Designing a nanobody against a RelE/ParE family toxin

The binder covers a patch of beta strands, with neighbouring loops and the start of a helix, on a type II toxin-antitoxin system RelE/ParE family toxin from a Chloroflexota bacterium. Charged side chains surround a few leucines and prolines on this surface. Every structure and binding outcome described here is computed rather than measured.

Target: MSYHVEVTPPARKEIETLPGYVRAQARQLIGDLRLDPKPPRAVKLRDKPDIYRIWLATRWRIAYKVDEEAKQVLILRVRLKERIDY

Starting nanobody: QVQLQESGGGLVQPGGSLRLSCAASGSTSGIDAEGWYRQPPGKQREWVATILSNGKISYADSVKGRFAISRDNAKNTVYLQMNDLKPEDTAVYYCNAVKDLGESWGQGTQVTVSS

Predicted complex (target, then binder):
């Protein structure tokens, strides 16, 4: 069973501004979330229920919401790790 | 920080129509996505429709062609027009909003499709 994955407008803008090799990796990682939204390297955010982060090309993070009941993933932000406010 | 209030639910015969409303208040600027979900009796919540802040709309397969989501930015209100209703559409319908890394839910409105 696969998840419905949507990319929010802020995340889409952030993906478009990534260096090309990082952008390609981001797209592949987001596609993989359709099958497994909680891979071993995903980390649940401490004070935000159902929000996860996953590292991307060392210096970037993808923050996303998983709704297990609805089988939905929503990509929220893609930013340098120093810029994600947890 | 965002408060959501659903309205427009009720009892309707099969084939009928209803329009649900979700009024947002509080810190509503910068909402990234809004959507409708439903929980049928005795079942898990399921996704129905999403509208992104850029206007992109998505629907679950079970409602495509029958339901339409829309947004009135002046009223901070999202609508779900439900046509050709079926008994399977009976559920509590919830609206949801996502802003930054935060999420808000409404209290729900009951829709019952029965003869």
């Amino acid at each position: 069973m696969s998840y419905h994955v949507e990319v929010t407008p802020p995340a889409r803008k952030e993906i478009e501004t990534l260096p090309g090799y990082v952008r390609a990796q981001a797209r592949q990682l987001i596609g993989d979330l359709r099958l497994d939204p909680k891979p071993p390297r995903a980390v649940k955010l401490r004070d935000k229920p159902d929000i996860y982060r996953i590292w991307l090309a060392t210096r970037w993070r993808i923050a996303y919401k998983v709704d297990e009941e609805a089988k939905q993933v929503l990509i929220l932000r893609v930013r340098l790790k120093e810029r994600i406010d947890y | 920080q965002v408060q959501l209030q659903e309205s427009g639910g009720g009892l309707v015969q099969p084939g009928g129509s209803l329009r649900l409303s979700c009024a947002a208040s509080g810190s509503t600027s910068g909402i990234d996505a809004e959507g409708w979900y439903r929980q049928p009796p005795g079942k898990q919540r399921e996704w129905v429709a999403t509208i992104l802040s850029n206007g992109k709309i998505s629907y679950a397969d079970s409602v495509k062609g029958r339901f339409a989501i829309s947004r009135d930015n002046a009223k901070n209100t999202v609508y779900l027009q439900m046509n050709d209703l079926k008994p399977e559409d009976t559920a509590v319908y919830y609206c949801n909003a996502v802003k930054d890394l935060g999420e808000s839910w409404g209290q729900g409105t009951q829709v019952t499709v029965s003869s």

Residues are numbered sequentially along each chain, without an antibody numbering scheme. The nanobody meets the target through its three CDR loops and its framework residues Tyr37, Gln44, Arg45 and Trp47. All mutations are in the binder, and each mutant is made from and compared with the working design, the best so far.

Mutant 1. With Leu52 to Asn and Lys56 to Gly, the binder's predicted hold on the target is far weaker. No reliable complex emerges. These CDR2 residues originally pack against target Pro9 and form a salt bridge with target Glu6, respectively, and losing either interaction could contribute.

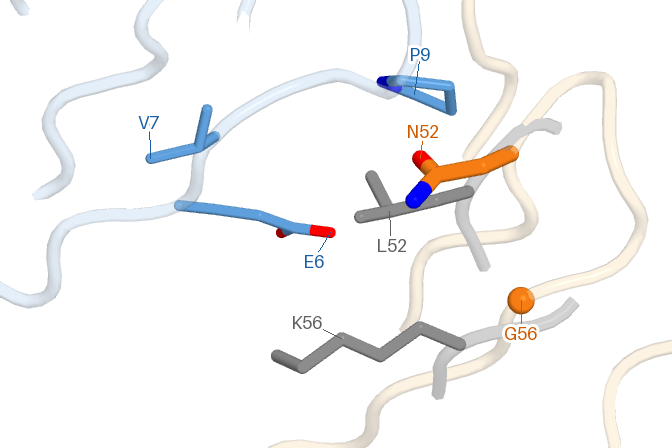
Leu52 to Asn and Lys56 to Gly near target Glu6 and Pro9, with old side chains gray, new ones orange and target residues blue. Here and below, any dashes link polar atoms that lie close in one sampled model; only those that persist from model to model count as bonds in the text.

Mutant 2. Leu101 to Pro with Glu103 to Gln renders the binder much less potent in the model. Its placement becomes uncertain. In CDR3, Leu101 normally rests against target Lys48 and Leu76, while Glu103 pairs with target Lys65. Proline may distort the loop, though the two effects cannot be separated.

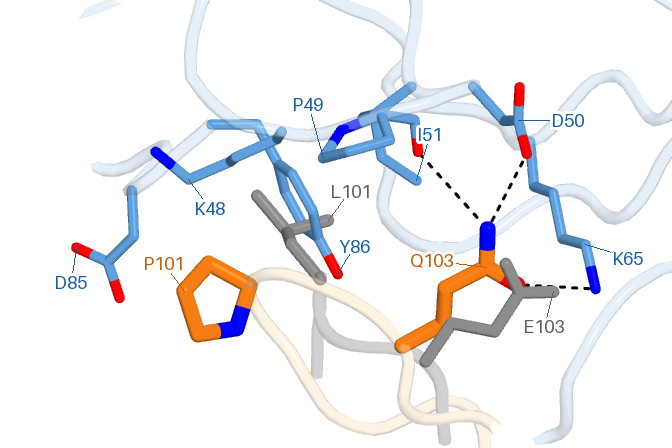
Leu101 to Pro and Glu103 to Gln near target Lys48, Asp50 and Lys65.

Mutant 3. Ser58 to Asp and Glu103 to Asp severely compromise predicted affinity. The model finds no dependable arrangement. Ser58 in CDR2 hydrogen-bonds to target Glu6, which would probably repel an aspartate, and the shorter Asp103 may struggle to reach target Lys65.

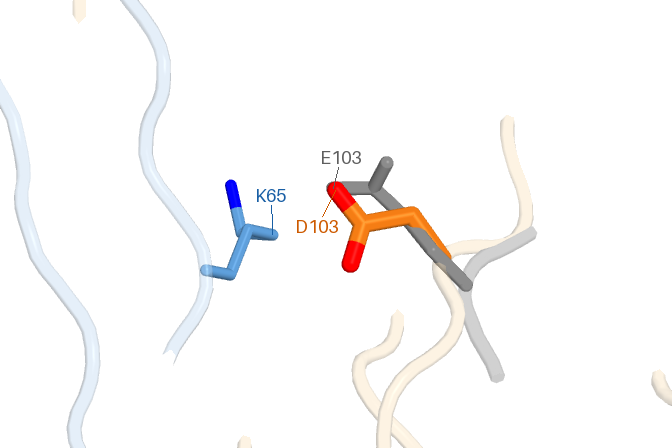
Glu103 to Asp beside target Lys65, overlaid on the earlier pose.

Mutant 4. With Asn54 to Asp and Ser58 to Thr, the computed hold is far stronger. Asp54 in CDR2 keeps asparagine's packing against target Pro9 and adds a salt bridge to target Arg12. Thr58 keeps the hydrogen bond to target Glu6 and now packs against it too. Both plausibly help, and this becomes the working design.

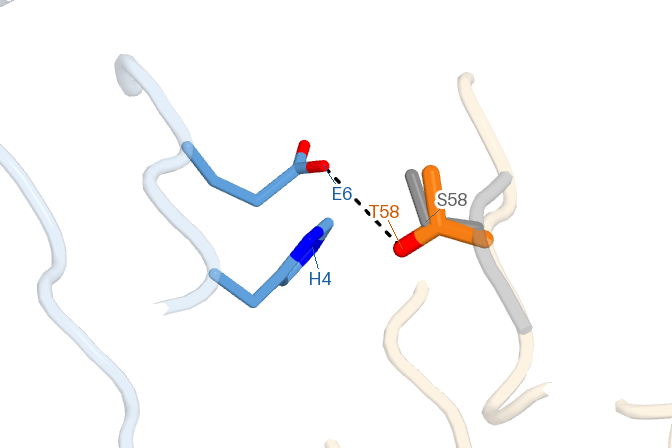
Ser58 to Thr near target His4 and Glu6.

Mutant 5. Asp32 to Leu with Leu101 to Trp is expected to make the binder much less potent. No trustworthy complex results. Asp32 in CDR1 lies against target Thr8 and Pro10, and Leu101 against target Lys48 and Leu76. Either site may be unable to accommodate its bulkier hydrophobic replacement.

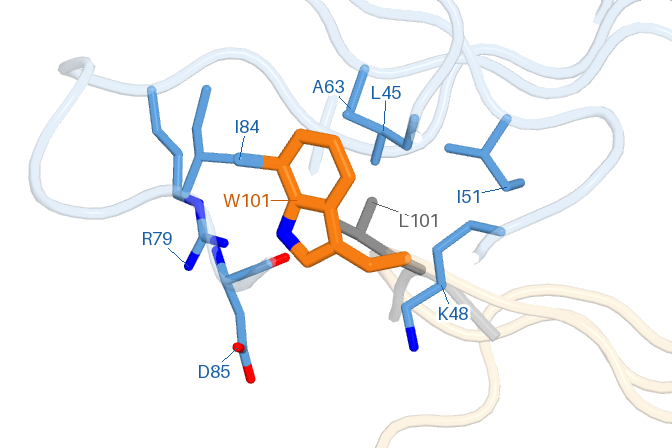
Leu101 to Trp among target Leu45, Lys48, Ala63 and Arg79.

Mutant 6. Leu52 to Ile and Asp54 to Ala sharply reduce modelled affinity. The binding position is left unresolved. Both original residues touch target Pro9. Alanine cannot pair with target Arg12, and isoleucine's branching near the backbone may fit the proline poorly.

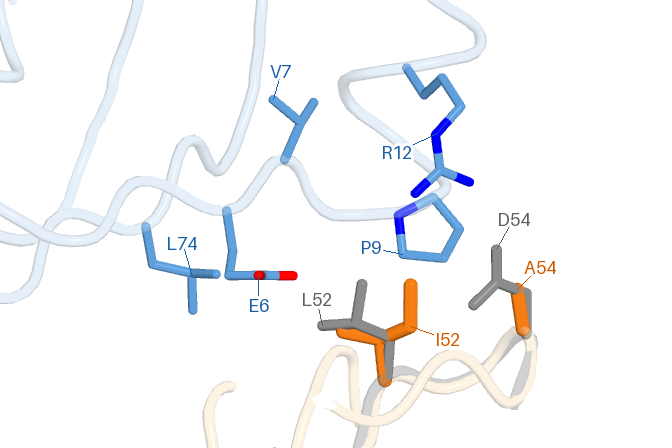
Leu52 to Ile and Asp54 to Ala near target Pro9 and Arg12, overlaid on the earlier pose.

Mutant 7. With Leu52 to Gln and Asp54 to Asn, the predicted hold is far weaker. Again no reliable complex forms. Asn54 gives up the charge that pairs with target Arg12, yet the starting design docks with asparagine here, so a polar Gln52 beside target Pro9 probably contributes.

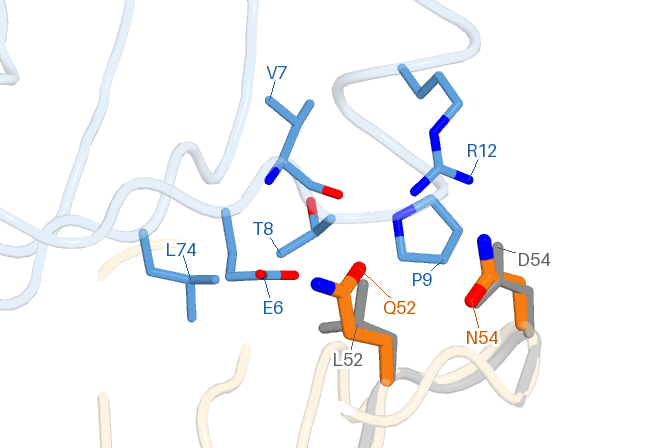
Leu52 to Gln and Asp54 to Asn near target Pro9 and Arg12, overlaid on the earlier pose.

Mutant 8. Ser53 to Thr with Thr58 to Lys renders the binder much less potent in the computation. Its orientation is uncertain. Ser53 in CDR2 only grazes target Pro9, whereas Thr58 fits against target Glu6. Lysine offers a complementary charge but may be too long for that space.

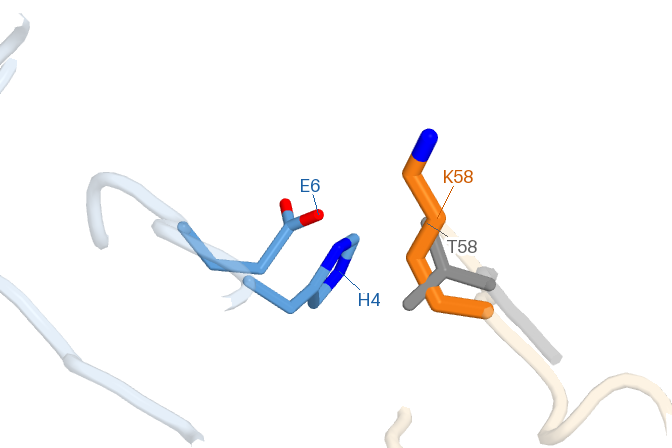
Thr58 to Lys near target His4 and Glu6.

Mutant 9. Lys56 to Asn and Asp100 to Phe compromise predicted affinity. Asn56 loses the salt bridge to target Glu6. In CDR3, Phe100 trades salt bridges with target Arg77 and Arg79 for packing against target Ala63, Leu76, Arg77 and Ile84, while binder Leu101 leaves Leu76. Binder Asp32 picks up Arg77, but the new contacts apparently do not repay the losses.

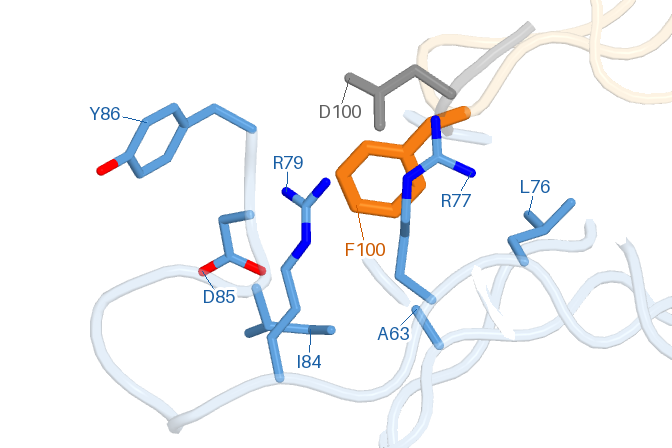
Asp100 to Phe among target Leu76, Arg77, Arg79 and Ile84.

Mutant 10. With Thr50 to Lys and Thr58 to Ser, the modelled hold is weaker. Lys50 in CDR2 retains a hydrogen bond to target Gln72 and packs against target Glu6. However, Ser58 now scarcely reaches Glu6, and binder Tyr37 stops packing against Gln72, suggesting a looser fit.

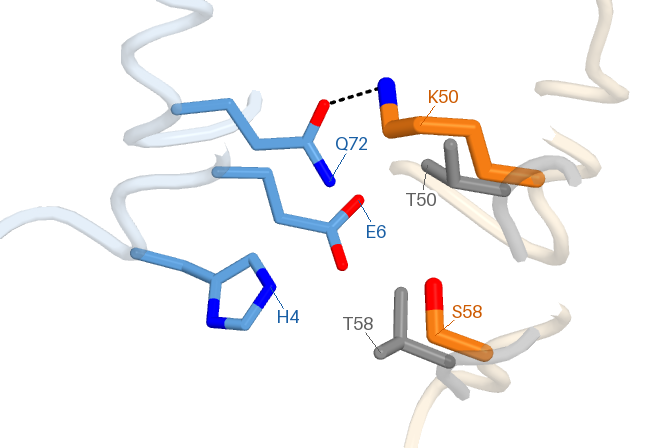
Thr50 to Lys and Thr58 to Ser near target Glu6 and Gln72.

Mutant 11. Glu34 to Ile with Gly102 to Asn is predicted to render the binder more potent. Neither original residue makes a lasting target contact, nor does Ile34 in CDR1. Asn102 in CDR3 hydrogen-bonds to target Lys48, and binder Asn96 gains a bond to target Lys65. These bonds may explain the gain, although Ile34 could act indirectly. Both mutations enter the working design.

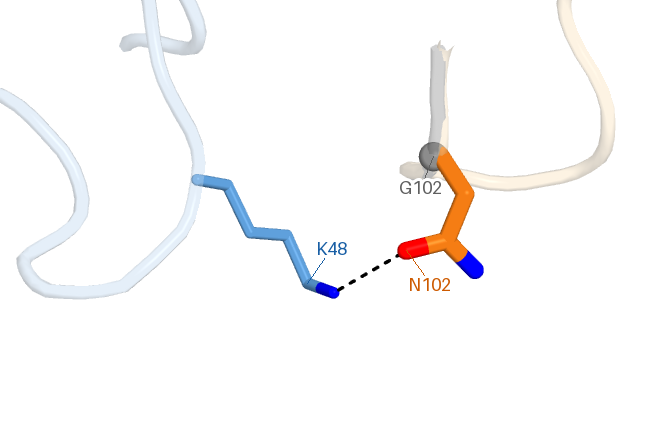
Gly102 to Asn beside target Lys48.

Mutant 12. Leu52 to Phe and Glu103 to Gln boost computed affinity. Where leucine touches only target Pro9, the broad ring also covers target Glu6, Thr8 and Leu74. Gln103 replaces the salt bridge to target Lys65 with a hydrogen bond, bonds to the backbone of target Pro49, and removes a negative charge near target Asp50. Both mutations are carried forward. Gln103's presence here points toward proline as the difficulty in mutant 2.

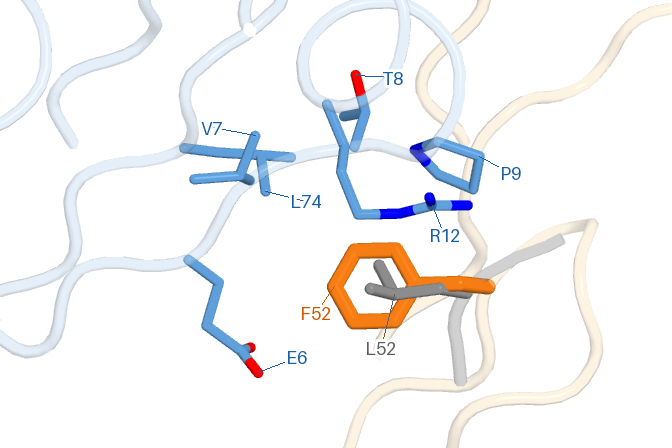
Leu52 to Phe against target Glu6, Thr8, Pro9 and Leu74.

Mutant 13. With Asp32 to Leu and Asp54 to Phe, the expected hold is far weaker. No credible complex emerges. Two hydrophobic groups replace acids beside target Thr8, Pro9 and Pro10, forfeiting the salt bridge to target Arg12 and perhaps crowding the start of the helix.

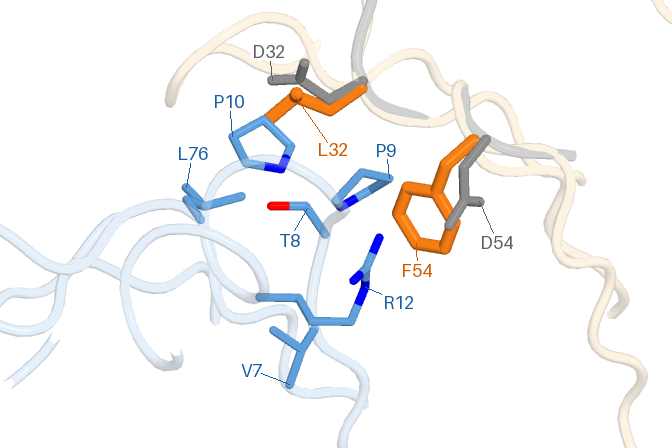
Asp32 to Leu and Asp54 to Phe near target Pro9, Pro10 and Arg12, overlaid on the earlier pose.

Mutant 14. Thr58 to Leu with Leu101 to Gly makes the binder much less potent in the model. The docking is unresolved. Leucine lacks the hydroxyl that bonds to target Glu6, and glycine has no side chain to lay against target Lys48, Leu76 and Arg77. Either loss could matter.

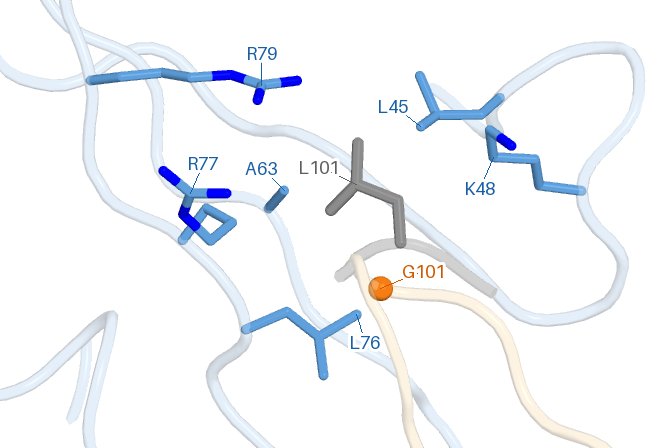
Leu101 to Gly near target Lys48, Leu76 and Arg77, overlaid on the earlier pose.

Mutant 15. Thr28 to Ile and Ile57 to Leu essentially spare predicted affinity. Neither position, in CDR1 and CDR2 respectively, engages the target consistently before or after, which probably explains the tolerance. The working design is unchanged.

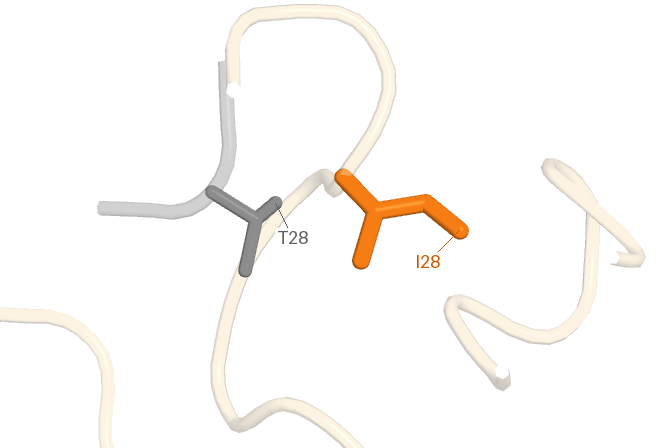
Thr28 to Ile, with the old binder overlaid on the new pose and no target residue close enough to show.

Mutant 16. With Thr50 to Met and Phe52 to Asn, the computed hold is weaker. Met50 reaches target Leu74, where threonine by now only brushes target Glu6 and Gln72. Asn52 keeps just target Pro9 of the ring's contacts, and binder Asp32 leaves target Thr8. The lost packing probably outweighs methionine's contribution.

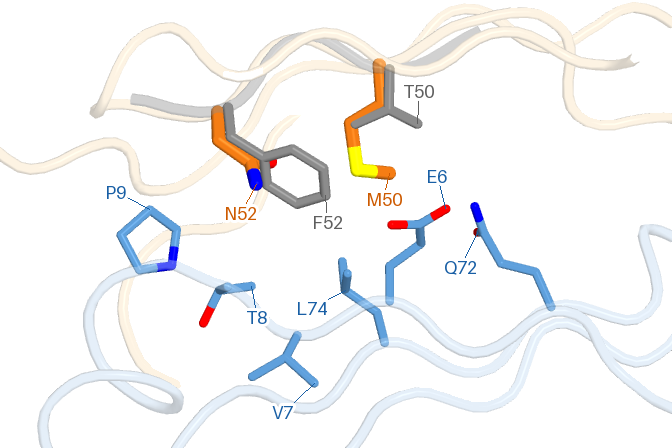
Thr50 to Met and Phe52 to Asn near target Glu6, Pro9 and Leu74.

Mutant 17. Asp100 to Trp with Gln103 to Trp is predicted to render the binder much less potent. Trp100 packs against target Arg77 and Arg79 but gives up the salt bridge to Arg77. Trp103 keeps the backbone bond to target Pro49 but loses the hydrogen bond to target Lys65. Binder Arg45 also loses a backbone bond to target Ala70, suggesting that the rings shift the interface.

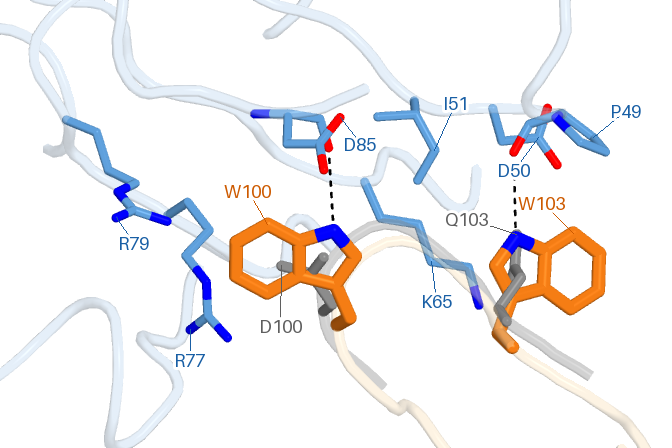
Asp100 to Trp and Gln103 to Trp near target Pro49, Lys65, Arg77 and Arg79.

Mutant 18. Asp32 to Ser and Leu101 to Glu leave modelled affinity about the same. Ser32 keeps target Pro10 but loses Thr8. Glu101 exchanges packing against target Lys48 and Leu76 for salt bridges to target Arg53, Arg61 and Arg79. Gains and losses appear to balance, and neither mutation is adopted.

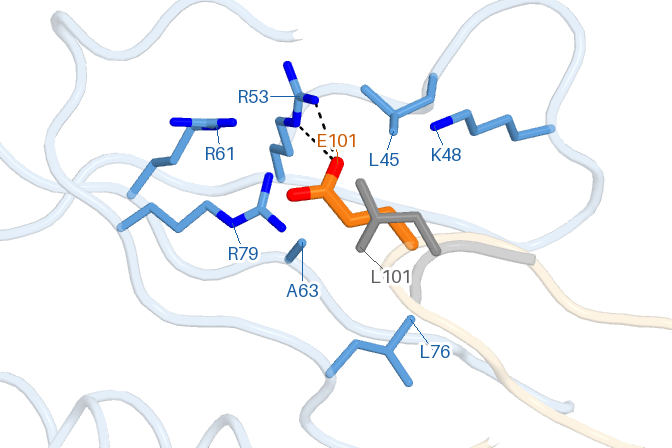
Leu101 to Glu among target Arg53, Arg61 and Arg79.

The best design overall is mutant 12, which carries Ile34, Phe52, Asp54, Thr58, Asn102 and Gln103. Its complex is modelled with confidence, and its predicted binding is far stronger than that of the starting nanobody.

Final nanobody: QVQLQESGGGLVQPGGSLRLSCAASGSTSGIDAIGWYRQPPGKQREWVATIFSDGKITYADSVKGRFAISRDNAKNTVYLQMNDLKPEDTAVYYCNAVKDLNQSWGQGTQVTVSS

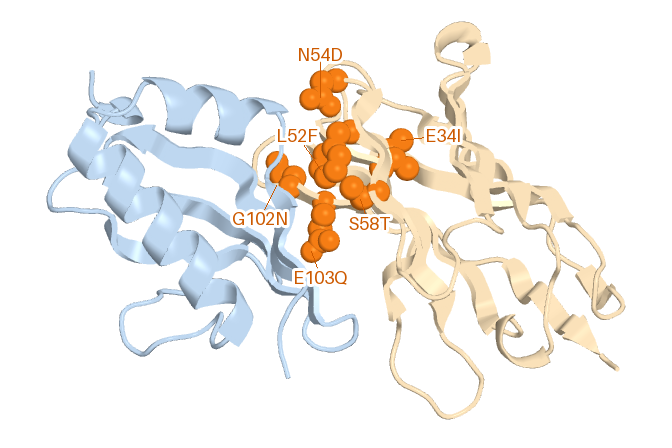
The final complex, with the target pale blue, the binder pale orange and side chains that differ from the start as orange spheres.

Because mutations come in pairs, individual preferences remain inferences. In CDR2, the predictions favor an aromatic ring at 52 over target Pro9 and Leu74, an acid at 54 facing target Arg12, and threonine at 58 against target Glu6. In CDR3, they favor aspartate at 100 for target Arg77 and neutral amides at 96, 102 and 103 for target Lys48 and Lys65. Position 101 accepts leucine for packing or glutamate for the nearby arginines, and position 32 accepts a small polar residue. The untested binder residues Tyr37, Arg45, Trp47 and Val98 complete the interface against target His4, Asp67, Glu69, Gln72 and Leu74.

The predictions argue against leucine at 32, polar replacements at 52, loss of the acid at 54, charged or larger residues at 58, aromatics at 100, and proline, glycine or tryptophan at 101. On this surface they favor matched charges and hydrogen bonds, with added hydrophobic bulk chiefly beside target Pro9 and Leu74.